# Shaping a minibinder for a gamma-glutamylcyclotransferase family protein

The target is a gamma-glutamylcyclotransferase family protein from Nocardiopsis rhodophaea, possibly one domain of the full protein. The binding site is largely helical, with contributions from strands and loops, and it mixes aromatic and aliphatic patches with charged side chains.

Target sequence: MVLPPPRGGGASIDVARGPKAGDALFSYGTLMFPEIRIALLGRTVRCRPAAVCGWRAAALKGRPYPGLVAAADATTEGVVILGLSGLDWKTIDRFEGPEYLCRLLDLAGGGTAWAYLWLDPSVVCDDNWDPRRFGRDTLRTYLTAWYEQ

The binder has 68 residues, arranged as three helices and a C-terminal tail.

Starting sequence: MSKQLKKILKKLDAFKDSVEKEYGDSEDSFIFYIMNPDEDIIKDLESLARKFRKSNGSKSGKKTLKKF

Modelled complex:
Amino acid sequence: MVLPPPRGGGASIDVARGPKAGDALFSYGTLMFPEIRIALLGRTVRCRPAAVCGWRAAALKGRPYPGLVAAADATTEGVVILGLSGLDWKTIDRFEGPEYLCRLLDLAGGGTAWAYLWLDPSVVCDDNWDPRRFGRDTLRTYLTAWYEQ
Amino acid sequence: MSKQLKKILKKLDAFKDSVEKEYGDSEDSFIFYIMNPDEDIIKDLESLARKFRKSNGSKSGKKTLKKF
């Protein structure tokens, strides 16, 4: 139960504005893979291990990528991606697309980062997405499709 | 570019196999391993990505790259 900031006479609108240059991205899905980040951004970027409490990276029906959905007793591990320019954020937002909502989340251990939350509950599976399985079974095909387009 | 990609993917497969055999298959080990990718593979990937972006860098010819 977290209320939005008050709007009485000051302005703190980080959630309303969306991500800006220098803001951190929490990735729990395909952007955890350096191969995919390099393909998308054209370069290596710094990252650190991170986690978010109260969320799970759910498998999605008919999709090889996950969605982050609320789950009170869950913790999702991933990475925080740093050094992103404004152009990088535009690129990431187009890559993720309209099925996600970008929201600022608290990180386990302190700090915040933007994360892409999945909107449509009708395709959310009971099982969580397994990044190790993606890395073994899907990453090669994903990179091939990317570079052959 | 297809030949370059095949070479990179072969290196990537070998690296992932060697890491799994040496360190096991766990969530903590996975996070550690994605944080410490092989430098030679990274250099190859950056070269490929820059060539790809250069080839598709025209404003009118650039595709919008989406998750799939």

Every structure and outcome here is a prediction, with no binding measurements behind it. Each variant makes substitutions in the current lead, the best binder so far.

## 1. What does Leu5→Asn/Glu46→Arg/Leu48→Ile do?

This variant ranks far lower than the starting design. Originally, binder Leu5 and Leu48 rest against target Tyr147, while binder Glu46 hydrogen-bonds to target Thr44 beside Arg43. The variant cannot be placed reliably on the target, so its contacts are unknown. Losing a hydrophobic side chain and bringing a positive charge near an arginine are both plausible costs.

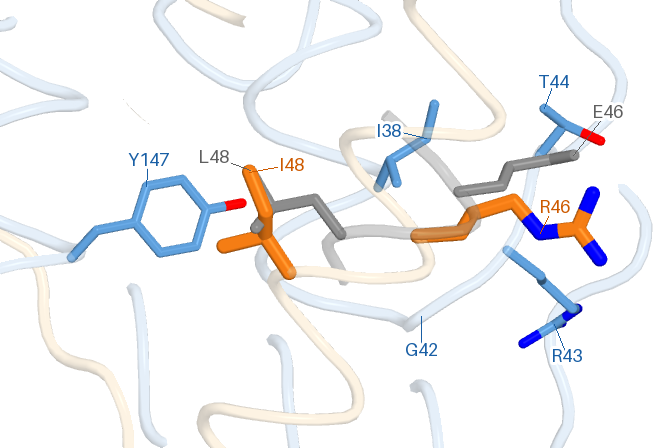
Glu46→Arg and Leu48→Ile, with old side chains in gray, new ones in orange, and target residues including Arg43, Thr44 and Tyr147 in blue. Dashes in these pictures mark polar contacts in a single prediction; only those that persist from model to model count as bonds in the text.

## 2. How does Ser26→Thr/Phe68→Pro fare?

It scores above the start and becomes the current lead. Binder position 26 only grazes target Arg132 either way, and Pro68 meets target Tyr142, Ala145 and Trp146 as phenylalanine did. Nearby, binder Lys66 gains a backbone hydrogen bond to target Gln149, while binder Lys67 loses its bonds to target Phe95 and Tyr100. Proline may stiffen the tail usefully, but neither substitution is tested alone.

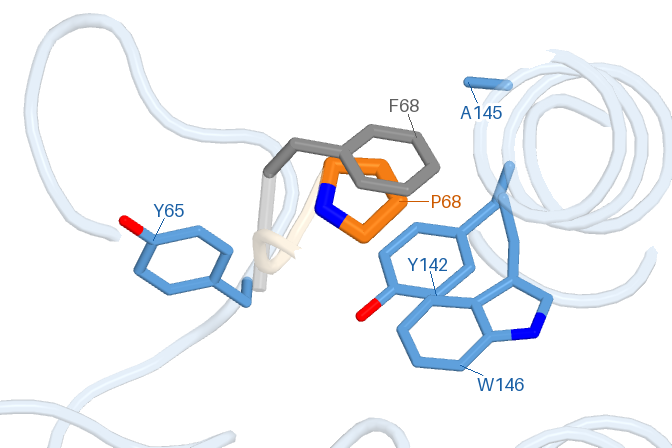
Phe68→Pro beside target Tyr142, Ala145 and Trp146.

## 3. What comes of Leu5→Lys/Phe52→Val?

The pair is expected to hurt badly. Binder Lys5 still touches target Tyr147 and hydrogen-bonds to its backbone, but gives up leucine's contact with target Thr144. Binder Val52 reaches target Trp146 and Tyr147 with a much smaller side chain than before. Added charge and reduced bulk may both suit this aromatic patch poorly.

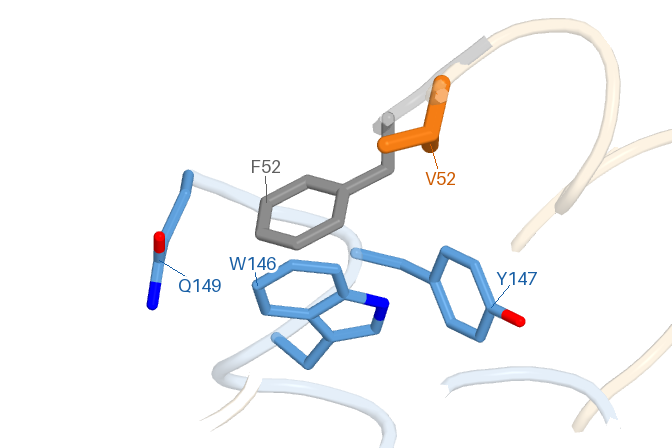
Phe52→Val with target Trp146, Tyr147 and Gln149.

## 4. Where does Leu5→Phe/Glu46→Asp rank?

It ranks lower than the current lead. Binder Phe5 keeps leucine's partners and adds target Leu143. The shorter Asp46 holds on to the backbone of target Thr44, but loses the hydrogen bond to its side chain and the packing against target Ile38 and Arg43. Glutamate's reach may matter as well as its charge.

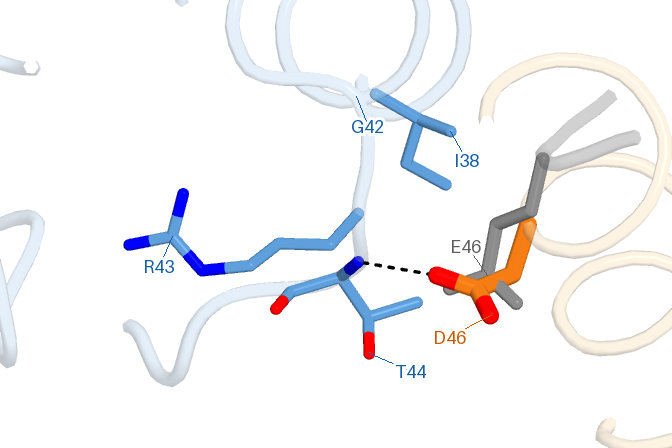
Glu46→Asp near target Ile38, Arg43 and Thr44.

## 5. What is the effect of Phe30→Asn/Lys63→Glu?

The variant scores far below the current lead. Binder Phe30 lies against target Phe33, Pro131 and Arg132, whereas Asn30 retains only Arg132. Binder Lys63 hydrogen-bonds to the backbone of target Gln149, but Glu63 finds no lasting partner. Either loss could contribute, and a small amide seems a poor replacement for a broad nonpolar ring.

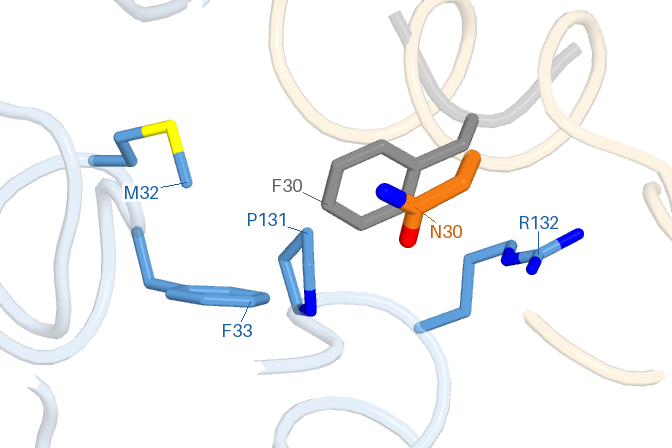
Phe30→Asn among target Met32, Phe33, Pro131 and Arg132.

## 6. How about Met1→Phe/Phe30→Tyr?

These substitutions rank far lower. Binder Met1 only brushes target Glu148, while Phe1 settles against target Tyr147. Binder Tyr30 keeps the same partners as phenylalanine, so the contacts do not explain so large a drop. One possibility is that its hydroxyl is costly to bury.

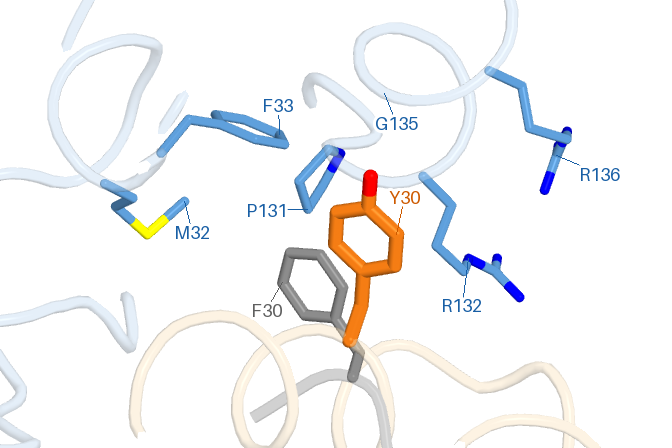
Phe30→Tyr with target Phe33, Pro131, Arg132 and Arg136.

## 7. What happens with Ala49→Ser/Phe52→Val?

Together they are expected to hurt. Binder Ala49 packs against target Ile38, while Ser49 hydrogen-bonds to that residue's backbone and to target Tyr147. Binder Val52 loses phenylalanine's contact with target Trp146. New hydrogen bonds must repay the cost of stripping away water, and these may not also make up for thinner packing.

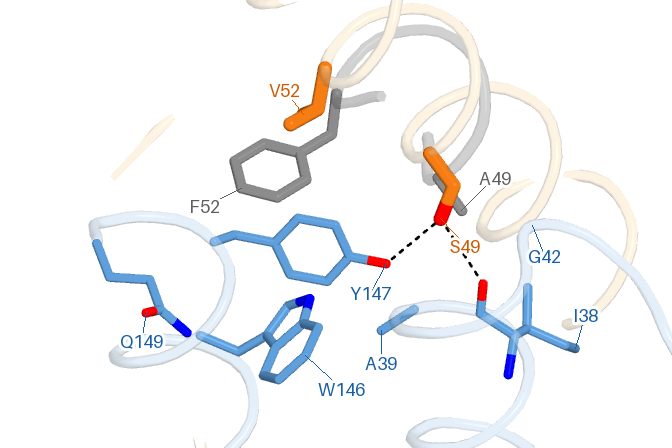
Ala49→Ser and Phe52→Val near target Ile38, Trp146 and Tyr147.

## 8. How does Glu27→Tyr/Ile42→Asp compare?

It scores below the current lead. Binder Tyr27 replaces a like-charge encounter with target Glu77 by a hydrogen bond to its backbone. However, binder Asp42 puts a charge against target Ile38, where isoleucine offered a nonpolar match, and binder Asp25 loses its salt bridge to target Arg132. Those costs may outweigh the relief.

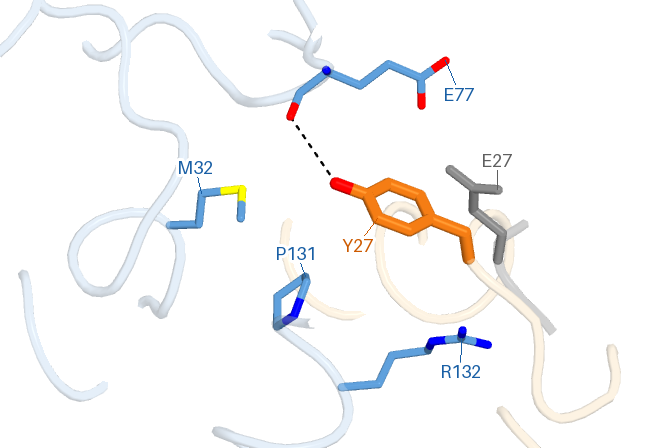
Glu27→Tyr beside target Glu77, Pro131 and Arg132.

## 9. What does Phe30→Tyr/Glu46→Arg do?

This combination ranks lower. Binder Tyr30 stays against target Pro131 and Arg132 but loses target Phe33. Binder Arg46 touches target Ile38 and Thr44 without the hydrogen bonds that glutamate accepts there. Both positions appear less well matched, though their effects cannot be separated.

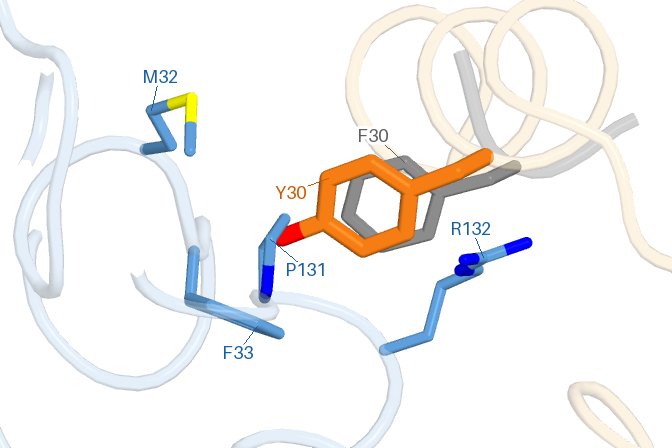
Phe30→Tyr among target Met32, Phe33, Pro131 and Arg132.

## 10. Where does Ser2→Lys/Lys16→Gln/Pro37→Met land?

It ranks higher, and all three substitutions pass into the current lead. Binder Lys2 reaches target Glu148, where serine had no stable contact. Binder Met37 keeps proline's contact with target Pro34 and extends to target Glu35, which binder Tyr33 now also packs against. Binder Gln16 gives up lysine's hydrogen bond to the backbone of target Gly135. The broader coverage plausibly more than compensates.

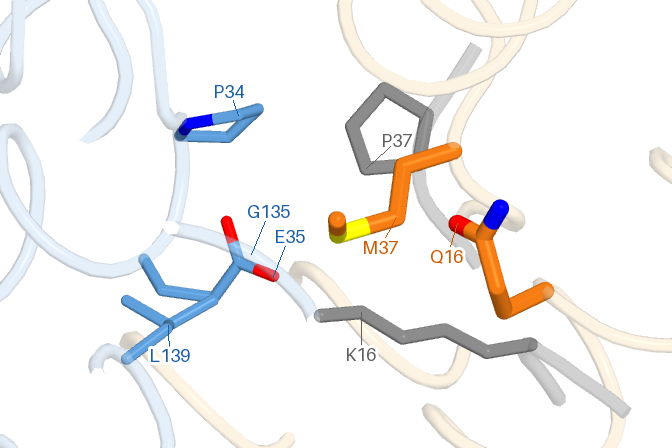
Pro37→Met and Lys16→Gln with target Pro34, Glu35 and Gly135.

## 11. What follows from Glu27→Asp/Phe30→Tyr/Leu65→Tyr?

The set is expected to hurt. Binder Asp27 trades proximity to target Glu77 for a salt bridge with target Arg132, but binder Tyr30 again loses target Phe33. Binder Leu65 nestles among target Ala39, Leu40, Phe95, Tyr142 and Trp146, whereas Tyr65 shifts to target Thr91 and Arg94. The new salt bridge apparently cannot offset the other changes.

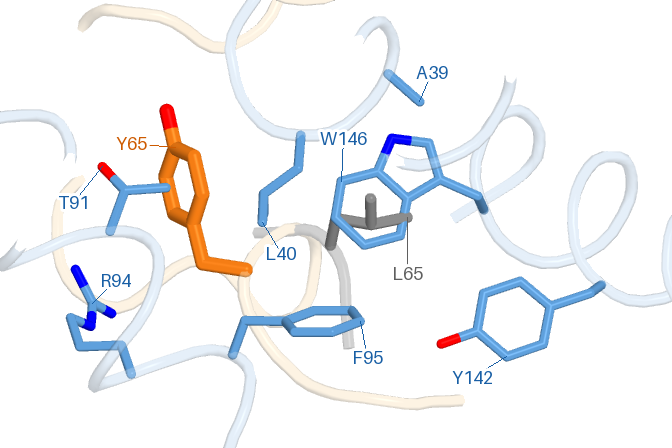
Leu65→Tyr with target Leu40, Thr91, Arg94, Phe95 and Trp146.

## 12. How does Asp38→Pro/Leu65→Pro fare?

It scores about level with the current lead, which stays. Binder position 38 has no persistent target contact in either form. Of leucine's hydrophobic partners, binder Pro65 keeps only target Trp146. This suggests that filling that pocket matters less than it appears to, or that proline's rigidity compensates.

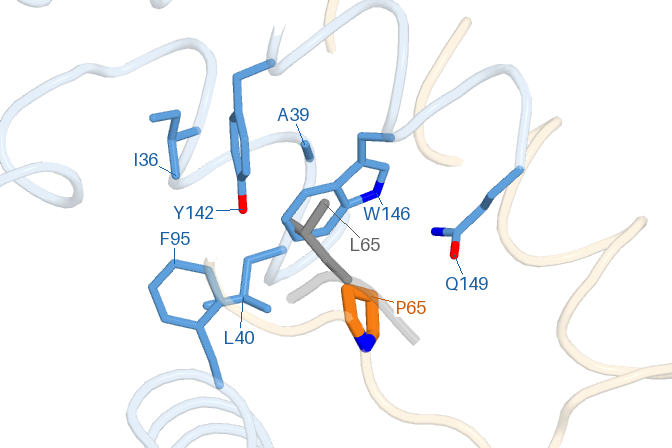
Leu65→Pro near target Leu40, Phe95, Tyr142 and Trp146.

## 13. What about Glu22→Lys/Ile42→Leu?

The ranking is essentially unchanged, and neither substitution is kept. Binder position 22 reverses its charge without engaging the target. Binder Leu42 skims target Pro34, Ile38 and Thr44, where isoleucine packed against Ile38. A looser nonpolar fit seems acceptable here.

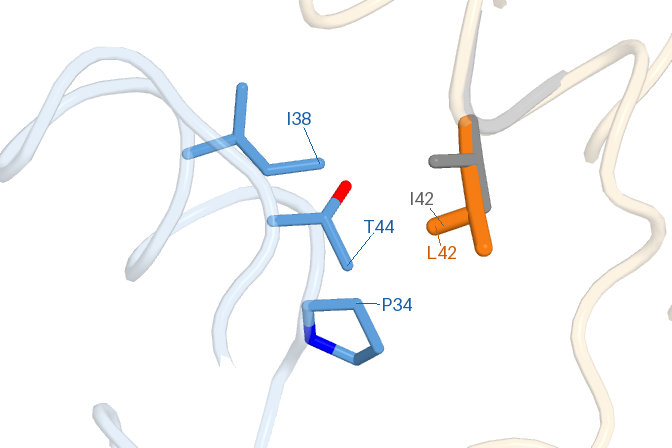
Ile42→Leu beside target Pro34, Ile38 and Thr44.

## 14. What comes of Phe30→Ser/Ile34→Leu?

This pair scores far below the current lead. Binder Ser30 retains target Arg132 but loses the ring's contacts with target Met32, Phe33 and Pro131. Binder Leu34 keeps target Met32 and swaps target Pro34 for Phe33. Binder Asp25 also loses its salt bridges to target Arg132 and Arg136, so removing the ring may unsettle the neighboring loop.

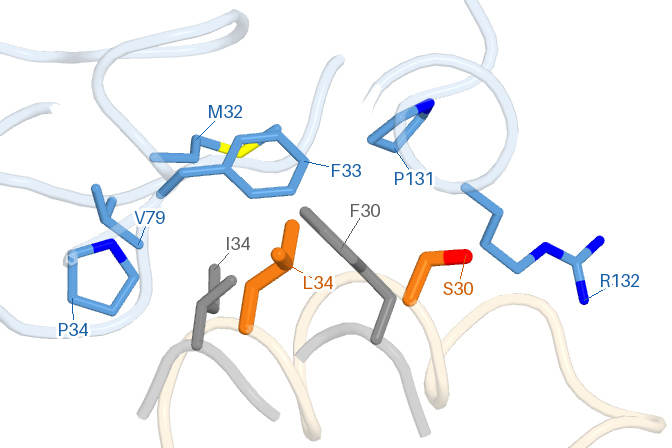
Phe30→Ser and Ile34→Leu with target Met32, Phe33, Pro34, Pro131 and Arg132.

## 15. Where does Leu5→Ile/Asp13→Asn/Phe52→Ile rank?

It ranks alongside the current lead without replacing it. Binder Ile5 keeps target Tyr147 and exchanges target Thr144 for Leu143. Binder Asn13 turns a salt bridge with target Arg140 into a hydrogen bond, and binder Ile52 still covers target Trp146 and Tyr147, though not Gln149. These swaps seem to preserve enough of the original chemistry.

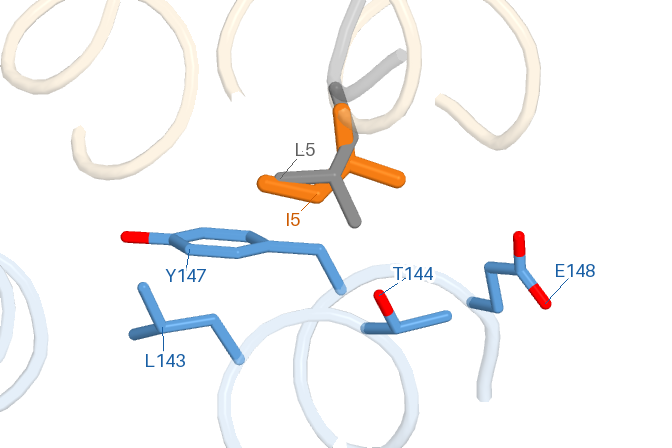
Leu5→Ile near target Leu143, Thr144 and Tyr147.

## 16. What happens with Ile42→Leu/Lys63→Phe/Leu65→Pro?

The trio is expected neither to help nor to hurt, and is not carried forward. Binder Leu42 again sits lightly by target Ile38. Binder Phe63 keeps lysine's contact with target Trp146 and packs against target Gln149 instead of hydrogen-bonding to it. Binder Pro65 retains only target Phe95. The tail appears to tolerate several arrangements.

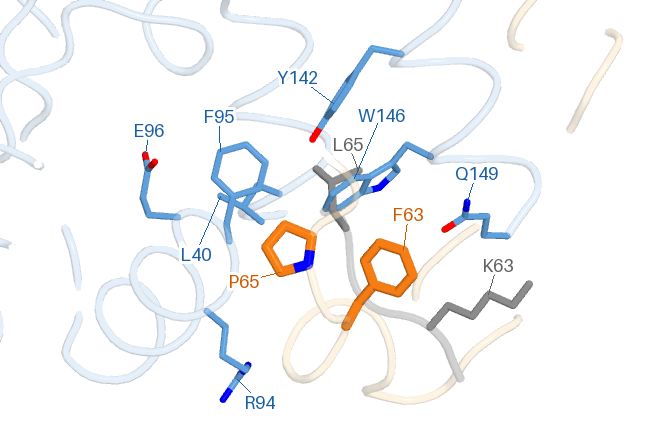
Leu65→Pro and Lys63→Phe with target Phe95, Trp146 and Gln149.

## 17. How does Ile42→Leu/Lys63→Phe compare?

It too scores about the same, so the current lead stands. Binder Leu42 loosens the contact with target Ile38, and binder Phe63 rests on target Trp146 without lysine's hydrogen bond to Gln149. The previous variant differs only by Leu65→Pro, which suggests that substitution has little effect in this setting.

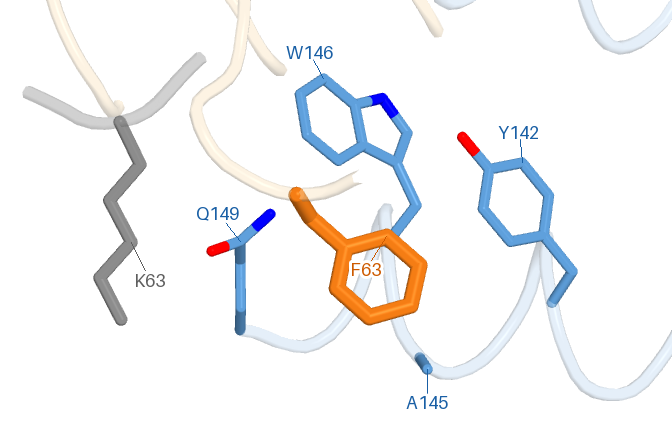
Lys63→Phe near target Tyr142, Trp146 and Gln149, with the old binder laid onto the new pose.

## What does this target want from a binder?

The best design is variant 10, which carries Ser2→Lys/Lys16→Gln/Ser26→Thr/Pro37→Met/Phe68→Pro. It ranks higher than the start, and its interface is predicted with confidence.

Final sequence: MKKQLKKILKKLDAFQDSVEKEYGDTEDSFIFYIMNMDEDIIKDLESLARKFRKSNGSKSGKKTLKKP

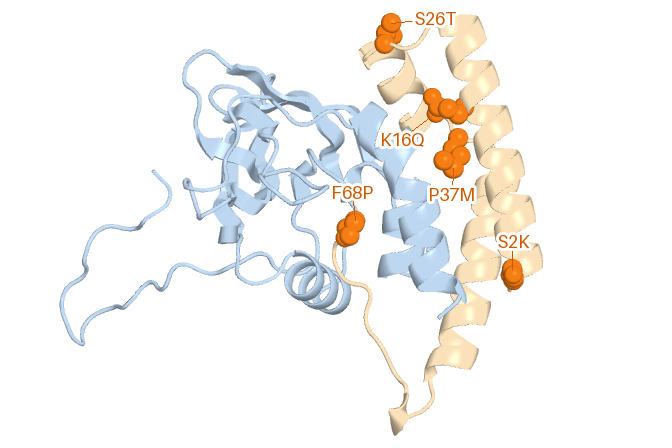
The final complex, with the target in pale blue, the binder in pale orange, and side chains that differ from the start as orange spheres.

Every variant combines substitutions, so preferences at single positions are inferences. The predictions most consistently favor phenylalanine at binder position 30, against target Met32, Phe33, Pro131 and Arg132. All variants with asparagine, serine or even tyrosine there rank lower. They also favor glutamate at binder position 46, where it hydrogen-bonds to target Thr44, over aspartate or arginine.

Around target Trp146 and Tyr147, the predictions favor nonpolar binder side chains of the appropriate size: leucine or isoleucine at 5, and phenylalanine or isoleucine at 52. Target Ile38 likewise appears to prefer nonpolar neighbors, with isoleucine or leucine at binder position 42 alongside Leu45 and Ala49. The substitutions to avoid, as modelled, are asparagine, lysine or phenylalanine at 5, aspartate at 42, serine at 49 and valine at 52.

In the best model, binder Asp13 pairs with target Arg140, though asparagine is tolerated, binder Asp25 with target Arg132 and Arg136, and binder Lys67 with target Glu96. Binder Lys2 and Met37 widen the interface, and the tail ends in Pro68 and leaves some freedom at 63 and 65. Overall, the predictions favor keeping the helices' hydrophobic contacts intact and adding contacts around them, since a new hydrogen bond or salt bridge does not rescue the variants that disturb them.